The binder covers a surface made of helices and the exposed edge of a β-strand, where hydrophobic patches lie among charged side chains, many of them arginines. This surface belongs to an MpsC domain-containing protein from Cyanophyceae, annotated as part of a Na+-translocating membrane potential-generating system. The binder is a 67-residue miniprotein with two helices and short strands between them.

Target sequence: MQDPVPANNNTGQSLERQVLEKALGLPSASFASAEHSSSIEAQTRPIIDELLRTTSAAIMQLYEERLGKPPRLVSCNLISDRLVVWIEDSITPVEKFLFSEGNQEAQRLCSTVDRLMYQRLAALVERHLKVSVITMTADTCYENGCTGLIAKLSMLSST

Starting binder: SERKEEIRRELEELKKILKRLSEDIEELAKEFGGRKFVFSGEEVSYKDLVEEVYEAFERVEEMMESL

Predicted complex (target, then binder):
Amino acid sequence: MQDPVPANNNTGQSLERQVLEKALGLPSASFASAEHSSSIEAQTRPIIDELLRTTSAAIMQLYEERLGKPPRLVSCNLISDRLVVWIEDSITPVEKFLFSEGNQEAQRLCSTVDRLMYQRLAALVERHLKVSVITMTADTCYENGCTGLIAKLSMLSST
Amino acid sequence: SERKEEIRRELEELKKILKRLSEDIEELAKEFGGRKFVFSGEEVSYKDLVEEVYEAFERVEEMMESL
Repeated sequence: MQDPVPANNNTGQSLERQVLEKALGLPSASFASAEHSSSIEAQTRPIIDELLRTTSAAIMQLYEERLGKPPRLVSCNLISDRLVVWIEDSITPVEKFLFSEGNQEAQRLCSTVDRLMYQRLAALVERHLKVSVITMTADTCYENGCTGLIAKLSMLSST
Repeated sequence: SERKEEIRRELEELKKILKRLSEDIEELAKEFGGRKFVFSGEEVSYKDLVEEVYEAFERVEEMMESL
């Protein structure tokens, strides 16, 4: 009987803890420098999950305010130092129309709208989670109307 | 011509979307200017996106004029 040894994911747990500390305005030391991670993580996990839920809600509101309709679903998950965002029904009627035209100009306009939204999403994530987005990749599937985004995060240094 | 009018309506809606996004991107460019991060393997700054928005507006206007 062999279980895969779980990677020691203190890097990702450390980022989650740092996100929490920044969101609460606490110095790092106040979360106990003893790094008693298993007990502290059990206490902080519900708070991180709530931050991810409020981030999802903020993204939904952003889509409604900027594109004119909310997605059906937004989910955010933090895995190690990476935020994974999944958005269902992210495509506006304008984008569906342009995509159906099939010409290169219409496709480029869709891509421009998407890129602008991805950058606005990055800014929202940085403000809401108090992090920096170091790298990001995203794609929108027009056939299925879904958008996926993965952002590598780092904590803001100083303060 | 009914098709042309449908296309015109969609392009007008696209201009409204671009206007709202341009306001966001211009605000971010004022705050973060030349800051860059990597998007899909390419360095991007908010300042570069401002140019992309204006180019998109020009392209929409050209498409509408050609109807």

All structures and outcomes here are computed, by comparing predicted interfaces, and none is measured. Each mutant is made from the best design so far, called the parent, and judged against it. Residues named with numbers of 65 and above are the target's, and those with lower numbers are the binder's.

## Mutant 1: E6A/F39T

E6, in the binder's first helix, rests against target F97, while F39, in its first strand, packs against Y118, M136, T137 and A138. Introducing E6A/F39T is predicted to lower binding. A6 still touches F97, but T39 keeps only Y118. The lost aromatic packing is the likelier cause, although the two changes are not tested separately.

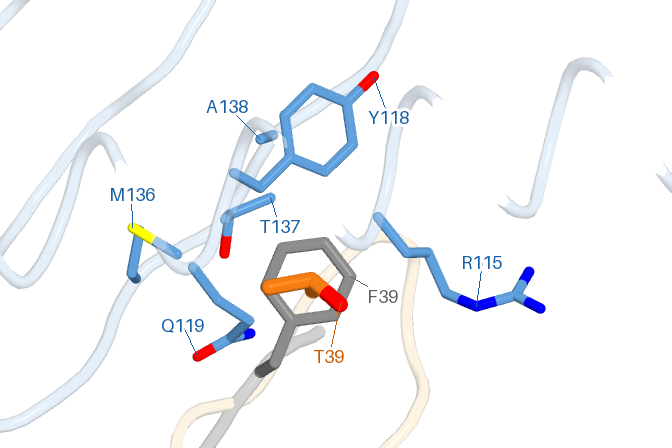
F39T near target Y118, M136, T137 and A138, with the old side chain gray, the new one orange and target residues blue. In every panel, a dashed line is a polar contact in that particular model; the text goes by what most predictions agree on, which may be fewer bonds.

## Mutant 2: R35F

R35, in a binder loop, forms a salt bridge with target E126. The predicted effect of R35F on binding is a reduction. F35 finds no stable contact, so the change probably gives up a charge pair and gets nothing back.

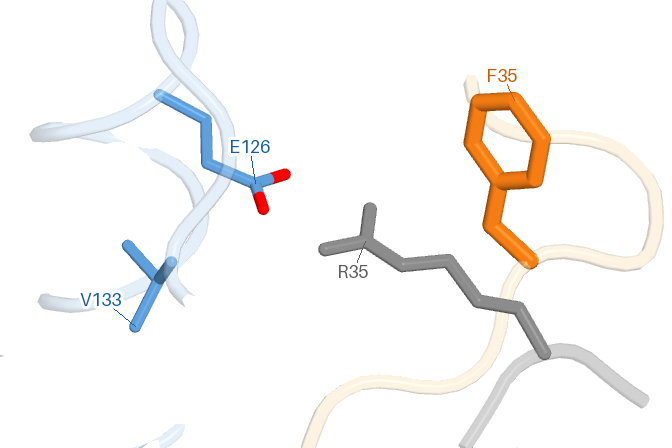
R35F with target E126 and V133.

## Mutant 3: S40Q/E62R

Loop residue S40 pairs its backbone with target M136 and hydrogen-bonds to T137; E62, in the second helix, has no steady partner. With S40Q/E62R, modelled binding improves. Q40 keeps the backbone pairing, packs on T137 and hydrogen-bonds to the backbone of A138, while R62 grazes E105. Glutamine's longer reach and a positive charge near a glutamate could each help. Both changes pass into the parent.

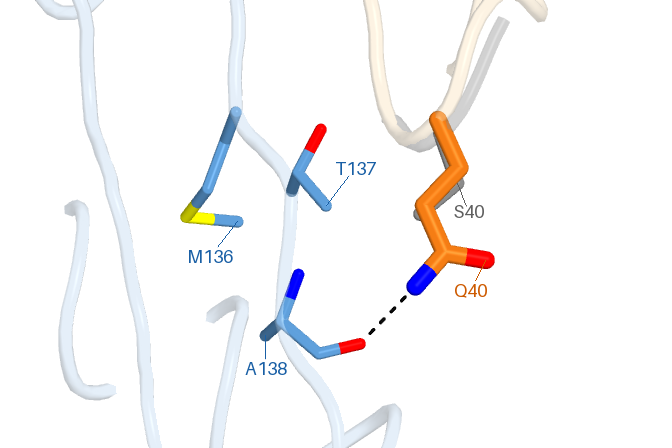
S40Q beside target M136, T137 and A138.

## Mutant 4: D24R/Q40F

D24, in the first helix, forms salt bridges with target R66 and R120, and Q40 lies along M136 to A138. The expectation is that D24R/Q40F weakens binding greatly. The model no longer places the binder with confidence. An arginine facing arginines should be repelled, but the loss of glutamine's polar side chain may contribute too.

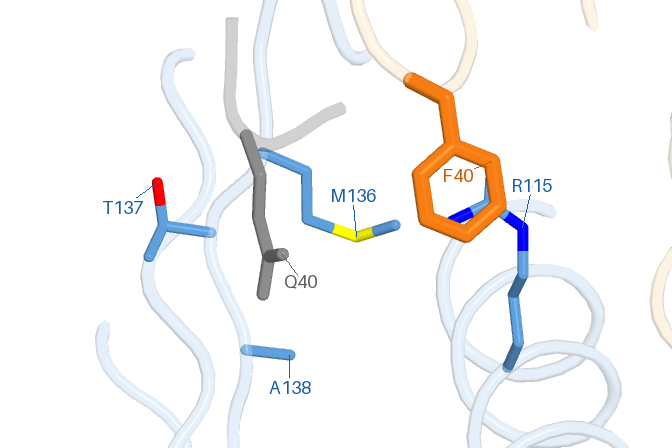
Q40F, laid onto the parent's pose, with target R115, M136, T137 and A138.

## Mutant 5: I25E

I25, in the first helix, packs against target L116. The I25E variant is predicted to perform worse than the parent. E25 gains a salt bridge with R120, but the L116 contact goes, as does binder L21's contact with M117. A new charge pair apparently cannot pay for putting a carboxylate beside a hydrophobic patch.

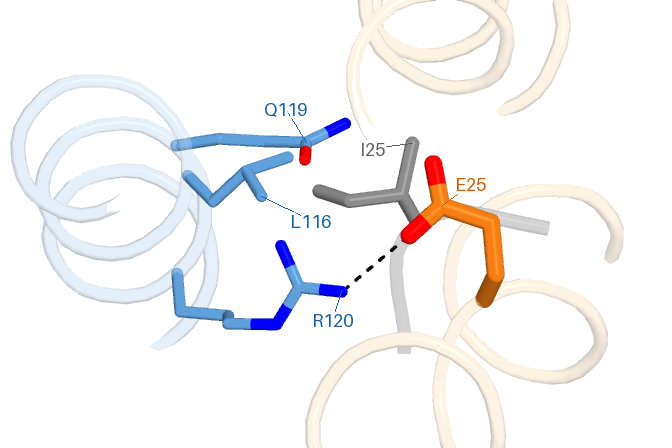
I25E among target L116, Q119 and R120.

## Mutant 6: I7L

I7, early in the first helix, leans on target F97. Introducing I7L should leave predicted binding intact. L7 touches the same ring, so the branching of the side chain seems to matter little. The parent keeps I7.

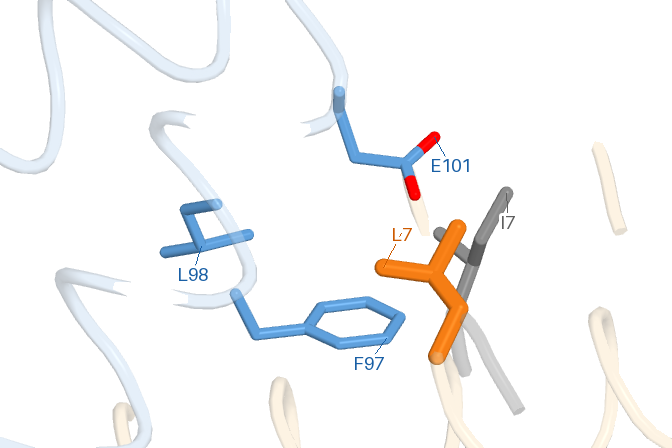
I7L near target F97, L98 and E101.

## Mutant 7: E13R

E13, in the first helix, packs against target V94. The computed effect of E13R is a reduction in binding. R13 still packs against V94, and the contacts do not explain the loss.

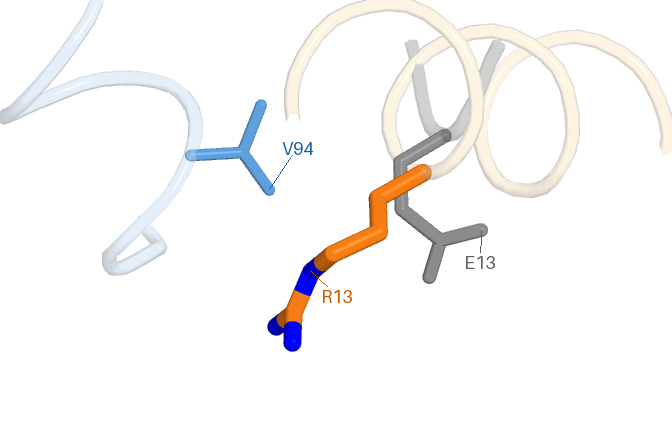
E13R beside target V94.

## Mutant 8: Y46T

Y46, in the second helix, only brushes target Q119 and A123. With Y46T, predicted binding improves. T46 itself just grazes Q119, but the first helix settles differently: L21 gains L67 and V113, while D24 lets go of R66. Removing a bulky ring may let the binder seat more closely on the hydrophobic patch. Y46T is carried forward.

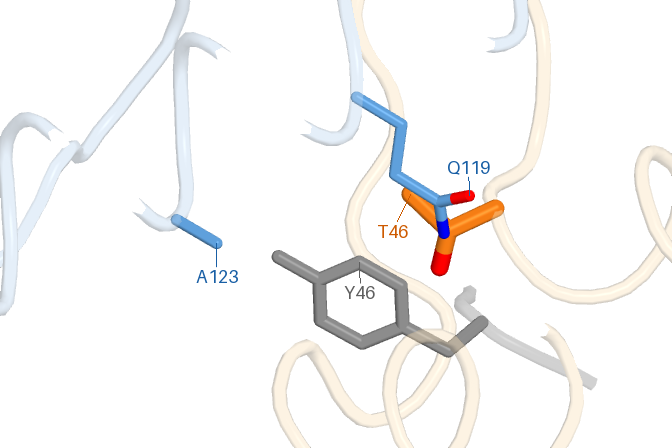
Y46T with target Q119 and A123.

## Mutant 9: L21I

L21, midway along the first helix, now packs against target R66, L67, V113, L116 and M117. L21I is expected to leave binding unchanged. I21 keeps these contacts except L67, suggesting that a side chain of equal size serves about as well. The parent keeps L21.

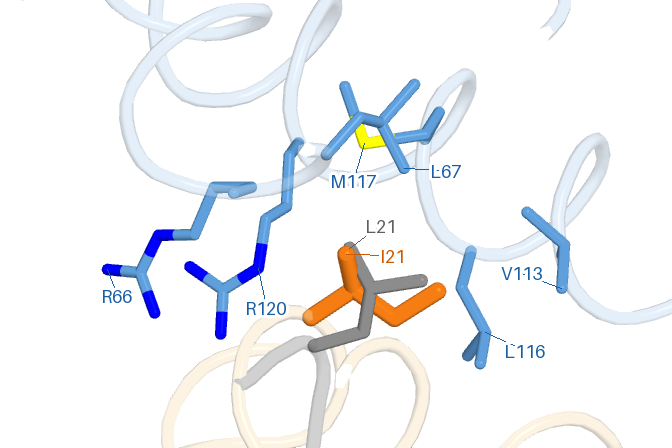
L21I among target R66, L67, V113, L116, M117 and R120.

## Mutant 10: I7F

This change puts a ring in place of I7, which touches target F97. In the model, the I7F variant performs on par with the parent. F7 reaches L98 and E101 as well as F97, a reminder that extra contacts need not bring a gain. The change is not kept.

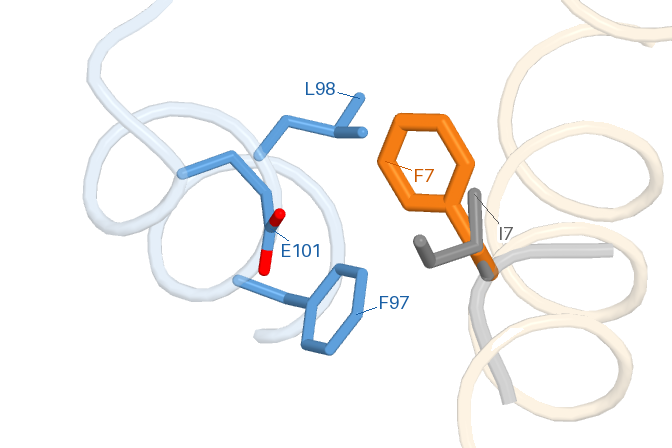
I7F with target F97, L98 and E101.

## Mutant 11: Q40K

In the current parent's model, the binder's strand has shifted along the target's. Q40 now pairs its backbone with target A138, hydrogen-bonds to S111, R115 and Y142, and packs against Y118 and D139. Introducing Q40K is predicted to lower binding. K40 forms a salt bridge with D139 but loses the hydrogen bonds. An amide can both donate and accept, whereas lysine only donates, which probably suits this site less well.

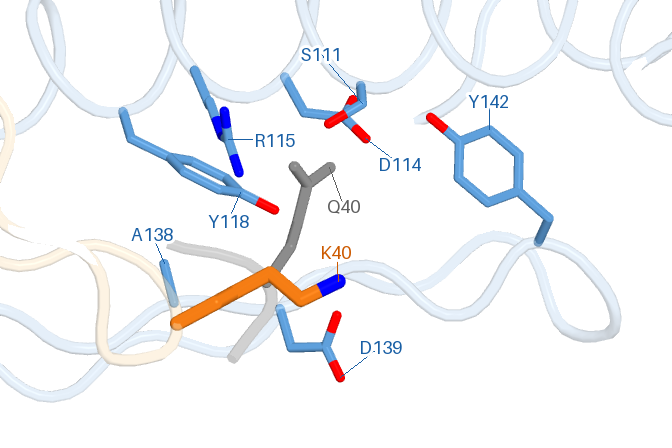
Q40K among target S111, R115, Y118, A138, D139 and Y142.

## Mutant 12: F37A

F37, in the first strand, packs against target A122, T135 and M136. The predicted effect of F37A on binding is a large reduction. A37 makes only glancing contact with V133, and Q40 slips back to pair with M136. The ring seems both to fill a hydrophobic site and to hold the strand in register.

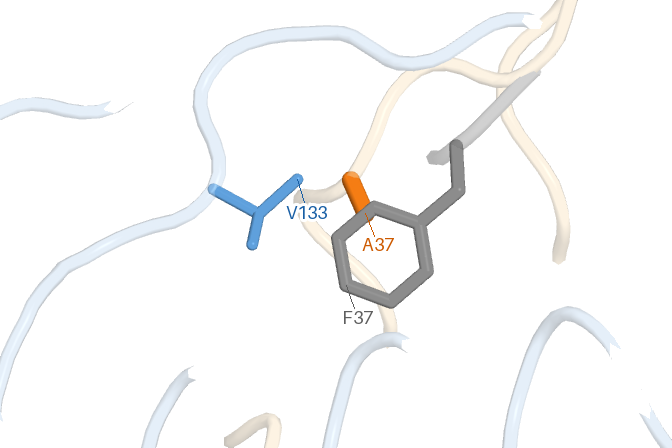
F37A near target V133, with the old binder laid onto the new pose.

## Mutant 13: E10D/L21N

E10, in the first helix, touches target F97, and L21 sits in the patch around L116. With E10D/L21N, modelled binding holds. D10 touches V94, F97 and L98. N21 loses L67, V113 and M117 but hydrogen-bonds to R120 and the backbone of R66. Polar contacts may make up for the lost packing, or D10 may mask a cost. Neither change is kept.

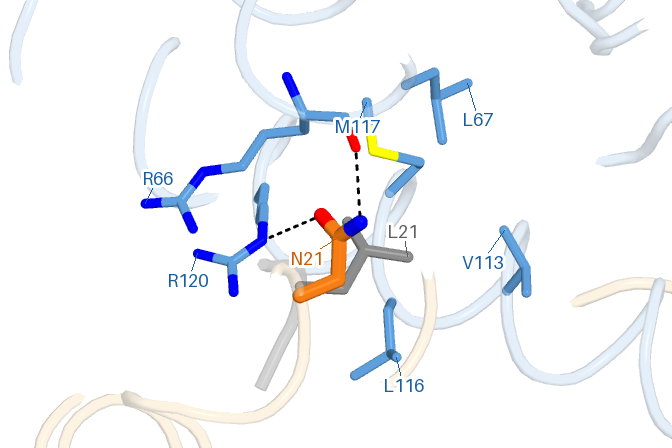
L21N with target R66, L67, V113, L116, M117 and R120.

## Mutant 14: L21F

Here a ring replaces L21, which contacts target R66, L67, V113, L116 and M117. L21F is expected to weaken binding. F21 packs against R120 but loses V113, and farther along the helix E13 leaves V94 and L14 leaves L98. Since isoleucine and asparagine are tolerated, the latter alongside E10D, the likely problem is bulk that displaces the helix.

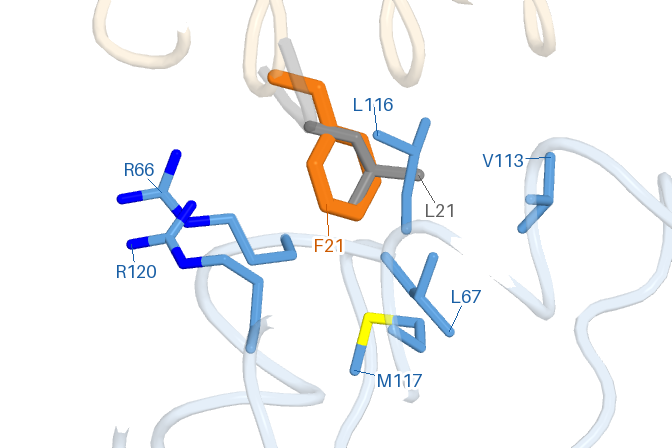
L21F among target R66, L67, V113, L116, M117 and R120.

## Mutant 15: I25F/F37V

In this parent I25 lightly touches target L116 and Q119, while F37 lies against A122, T135 and M136. The I25F/F37V variant is predicted to perform far worse than the parent. F25 makes little contact, V37 packs against V133 instead, and V38 trades its backbone pairing with A138 for I134. The resemblance to F37A points to the missing ring, though I25F may add to the damage.

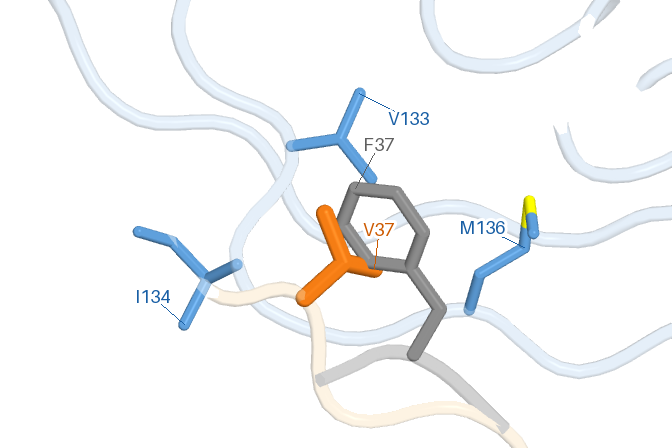
F37V near target V133, I134 and M136, with the old binder laid onto the new pose.

## Mutant 16: D24L

D24 retains its salt bridge with target R120. Introducing D24L is predicted to lower binding sharply. No reliable bound arrangement emerges, so there are no new contacts to read. Leucine is close to aspartate in shape but uncharged, which suggests that the negative charge matters, in agreement with D24R/Q40F.

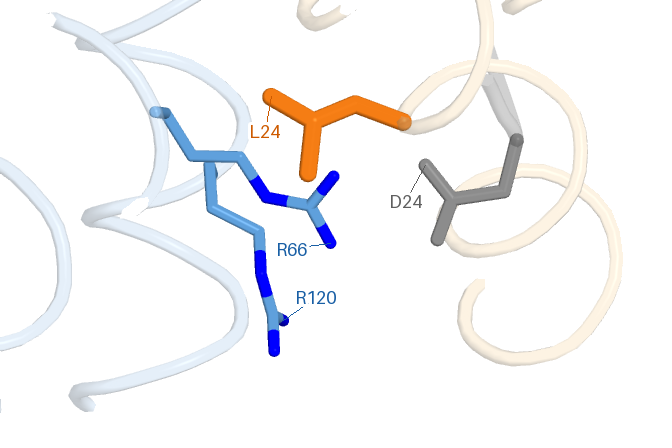
D24L with target R66 and R120.

## Mutant 17: F39I/M63Q

F39 packs against target R115, Y118 and M136, and M63, late in the second helix, against E105, A106 and L109. The computed effect of F39I/M63Q is a large reduction in binding. I39 touches only Y118 and Q119, and Q63 only E105. Both give up hydrophobic partners, so either could be responsible; as with threonine, the smaller residue at 39 loses M136.

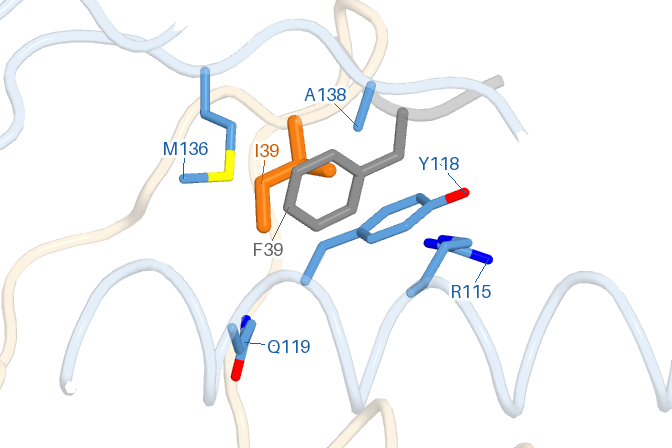
F39I among target R115, Y118, Q119, M136 and A138.

## Mutant 18: S45T

S45, in the loop before the second helix, has no lasting contact with the target. With S45T, predicted binding improves. T45 has none either, but binder R35 gains packing on I134, K36 a backbone hydrogen bond to T135, and R3 a contact with F97, while L28 and F32 lose Q119. The effect is presumably indirect, and the contacts do not settle its cause. S45T joins the parent.

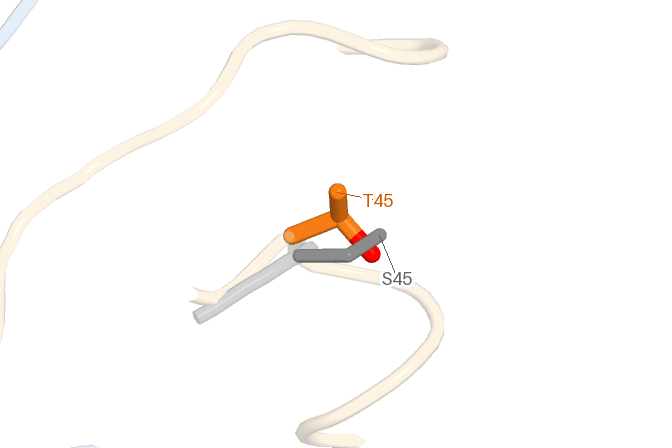
S45T, with no target residue close enough to be drawn.

## Mutant 19: E10L/I17F

In the first helix, E10 touches target F97, and I17 packs against V94 and V113. E10L/I17F is expected to leave binding unchanged. L10 adds V94, while F17 gains L67 and T92 but loses V113. The added hydrophobic bulk seems to rearrange the packing without improving it, and neither change is kept.

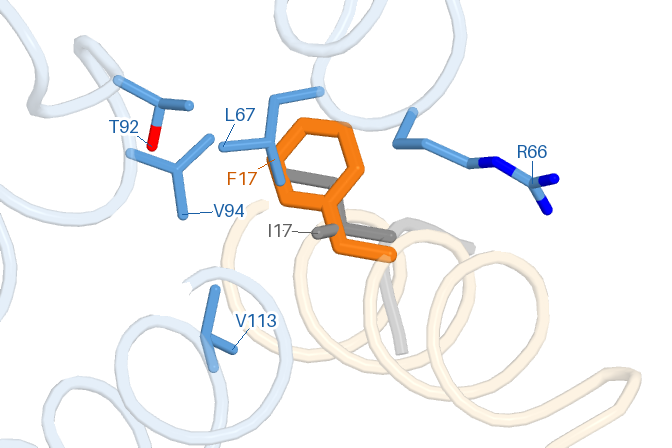
I17F with target R66, L67, T92, V94 and V113.

## What the target wants

The best design carries S40Q/S45T/Y46T/E62R. Its interface is modelled with confidence, and it is predicted to bind far better than the starting binder.

Final binder: SERKEEIRRELEELKKILKRLSEDIEELAKEFGGRKFVFQGEEVTTKDLVEEVYEAFERVERMMESL

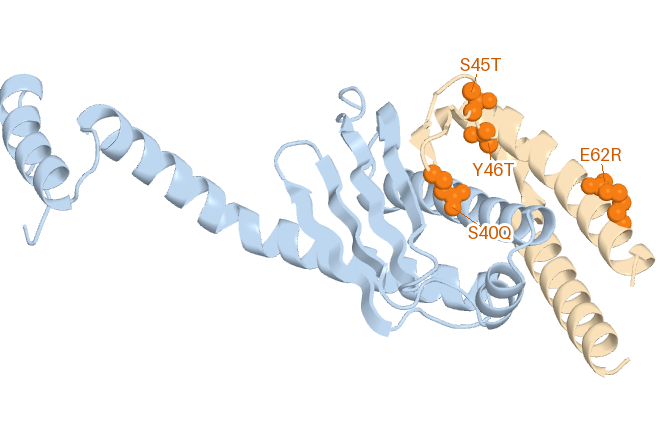
The whole final complex, with the target pale blue, the binder pale orange and side chains that differ from the start as orange spheres.

The predictions favor a binder strand paired with target M136 and A138, flanked by aromatic rings: F37 against A122, T135 and M136, and F39 against R115, Y118 and M136. The case for F37 is firmer, since F39 is only ever changed with another residue. At position 40 they favor glutamine, whose amide reaches S111 and Y142, over lysine.

They also favor an acid at 24 facing target R120 and an arginine at 35 facing E126. R62 pairs with E105 in the final model, though its own contribution is not isolated. Over the patch around L116, position 21 suits a medium-sized side chain, and 25 suits isoleucine better than glutamate. Threonines are favored at 45 and 46, probably in part for how they let the binder sit. Position 7 accepts various hydrophobic residues, and 10 and 17 appear tolerant in paired changes.

The changes to avoid, by these predictions, are shrinking the strand's rings, removing the charge at 24 or 35, putting a ring at 21 or an arginine at 13, and trading good packing or hydrogen bonds for a lone salt bridge.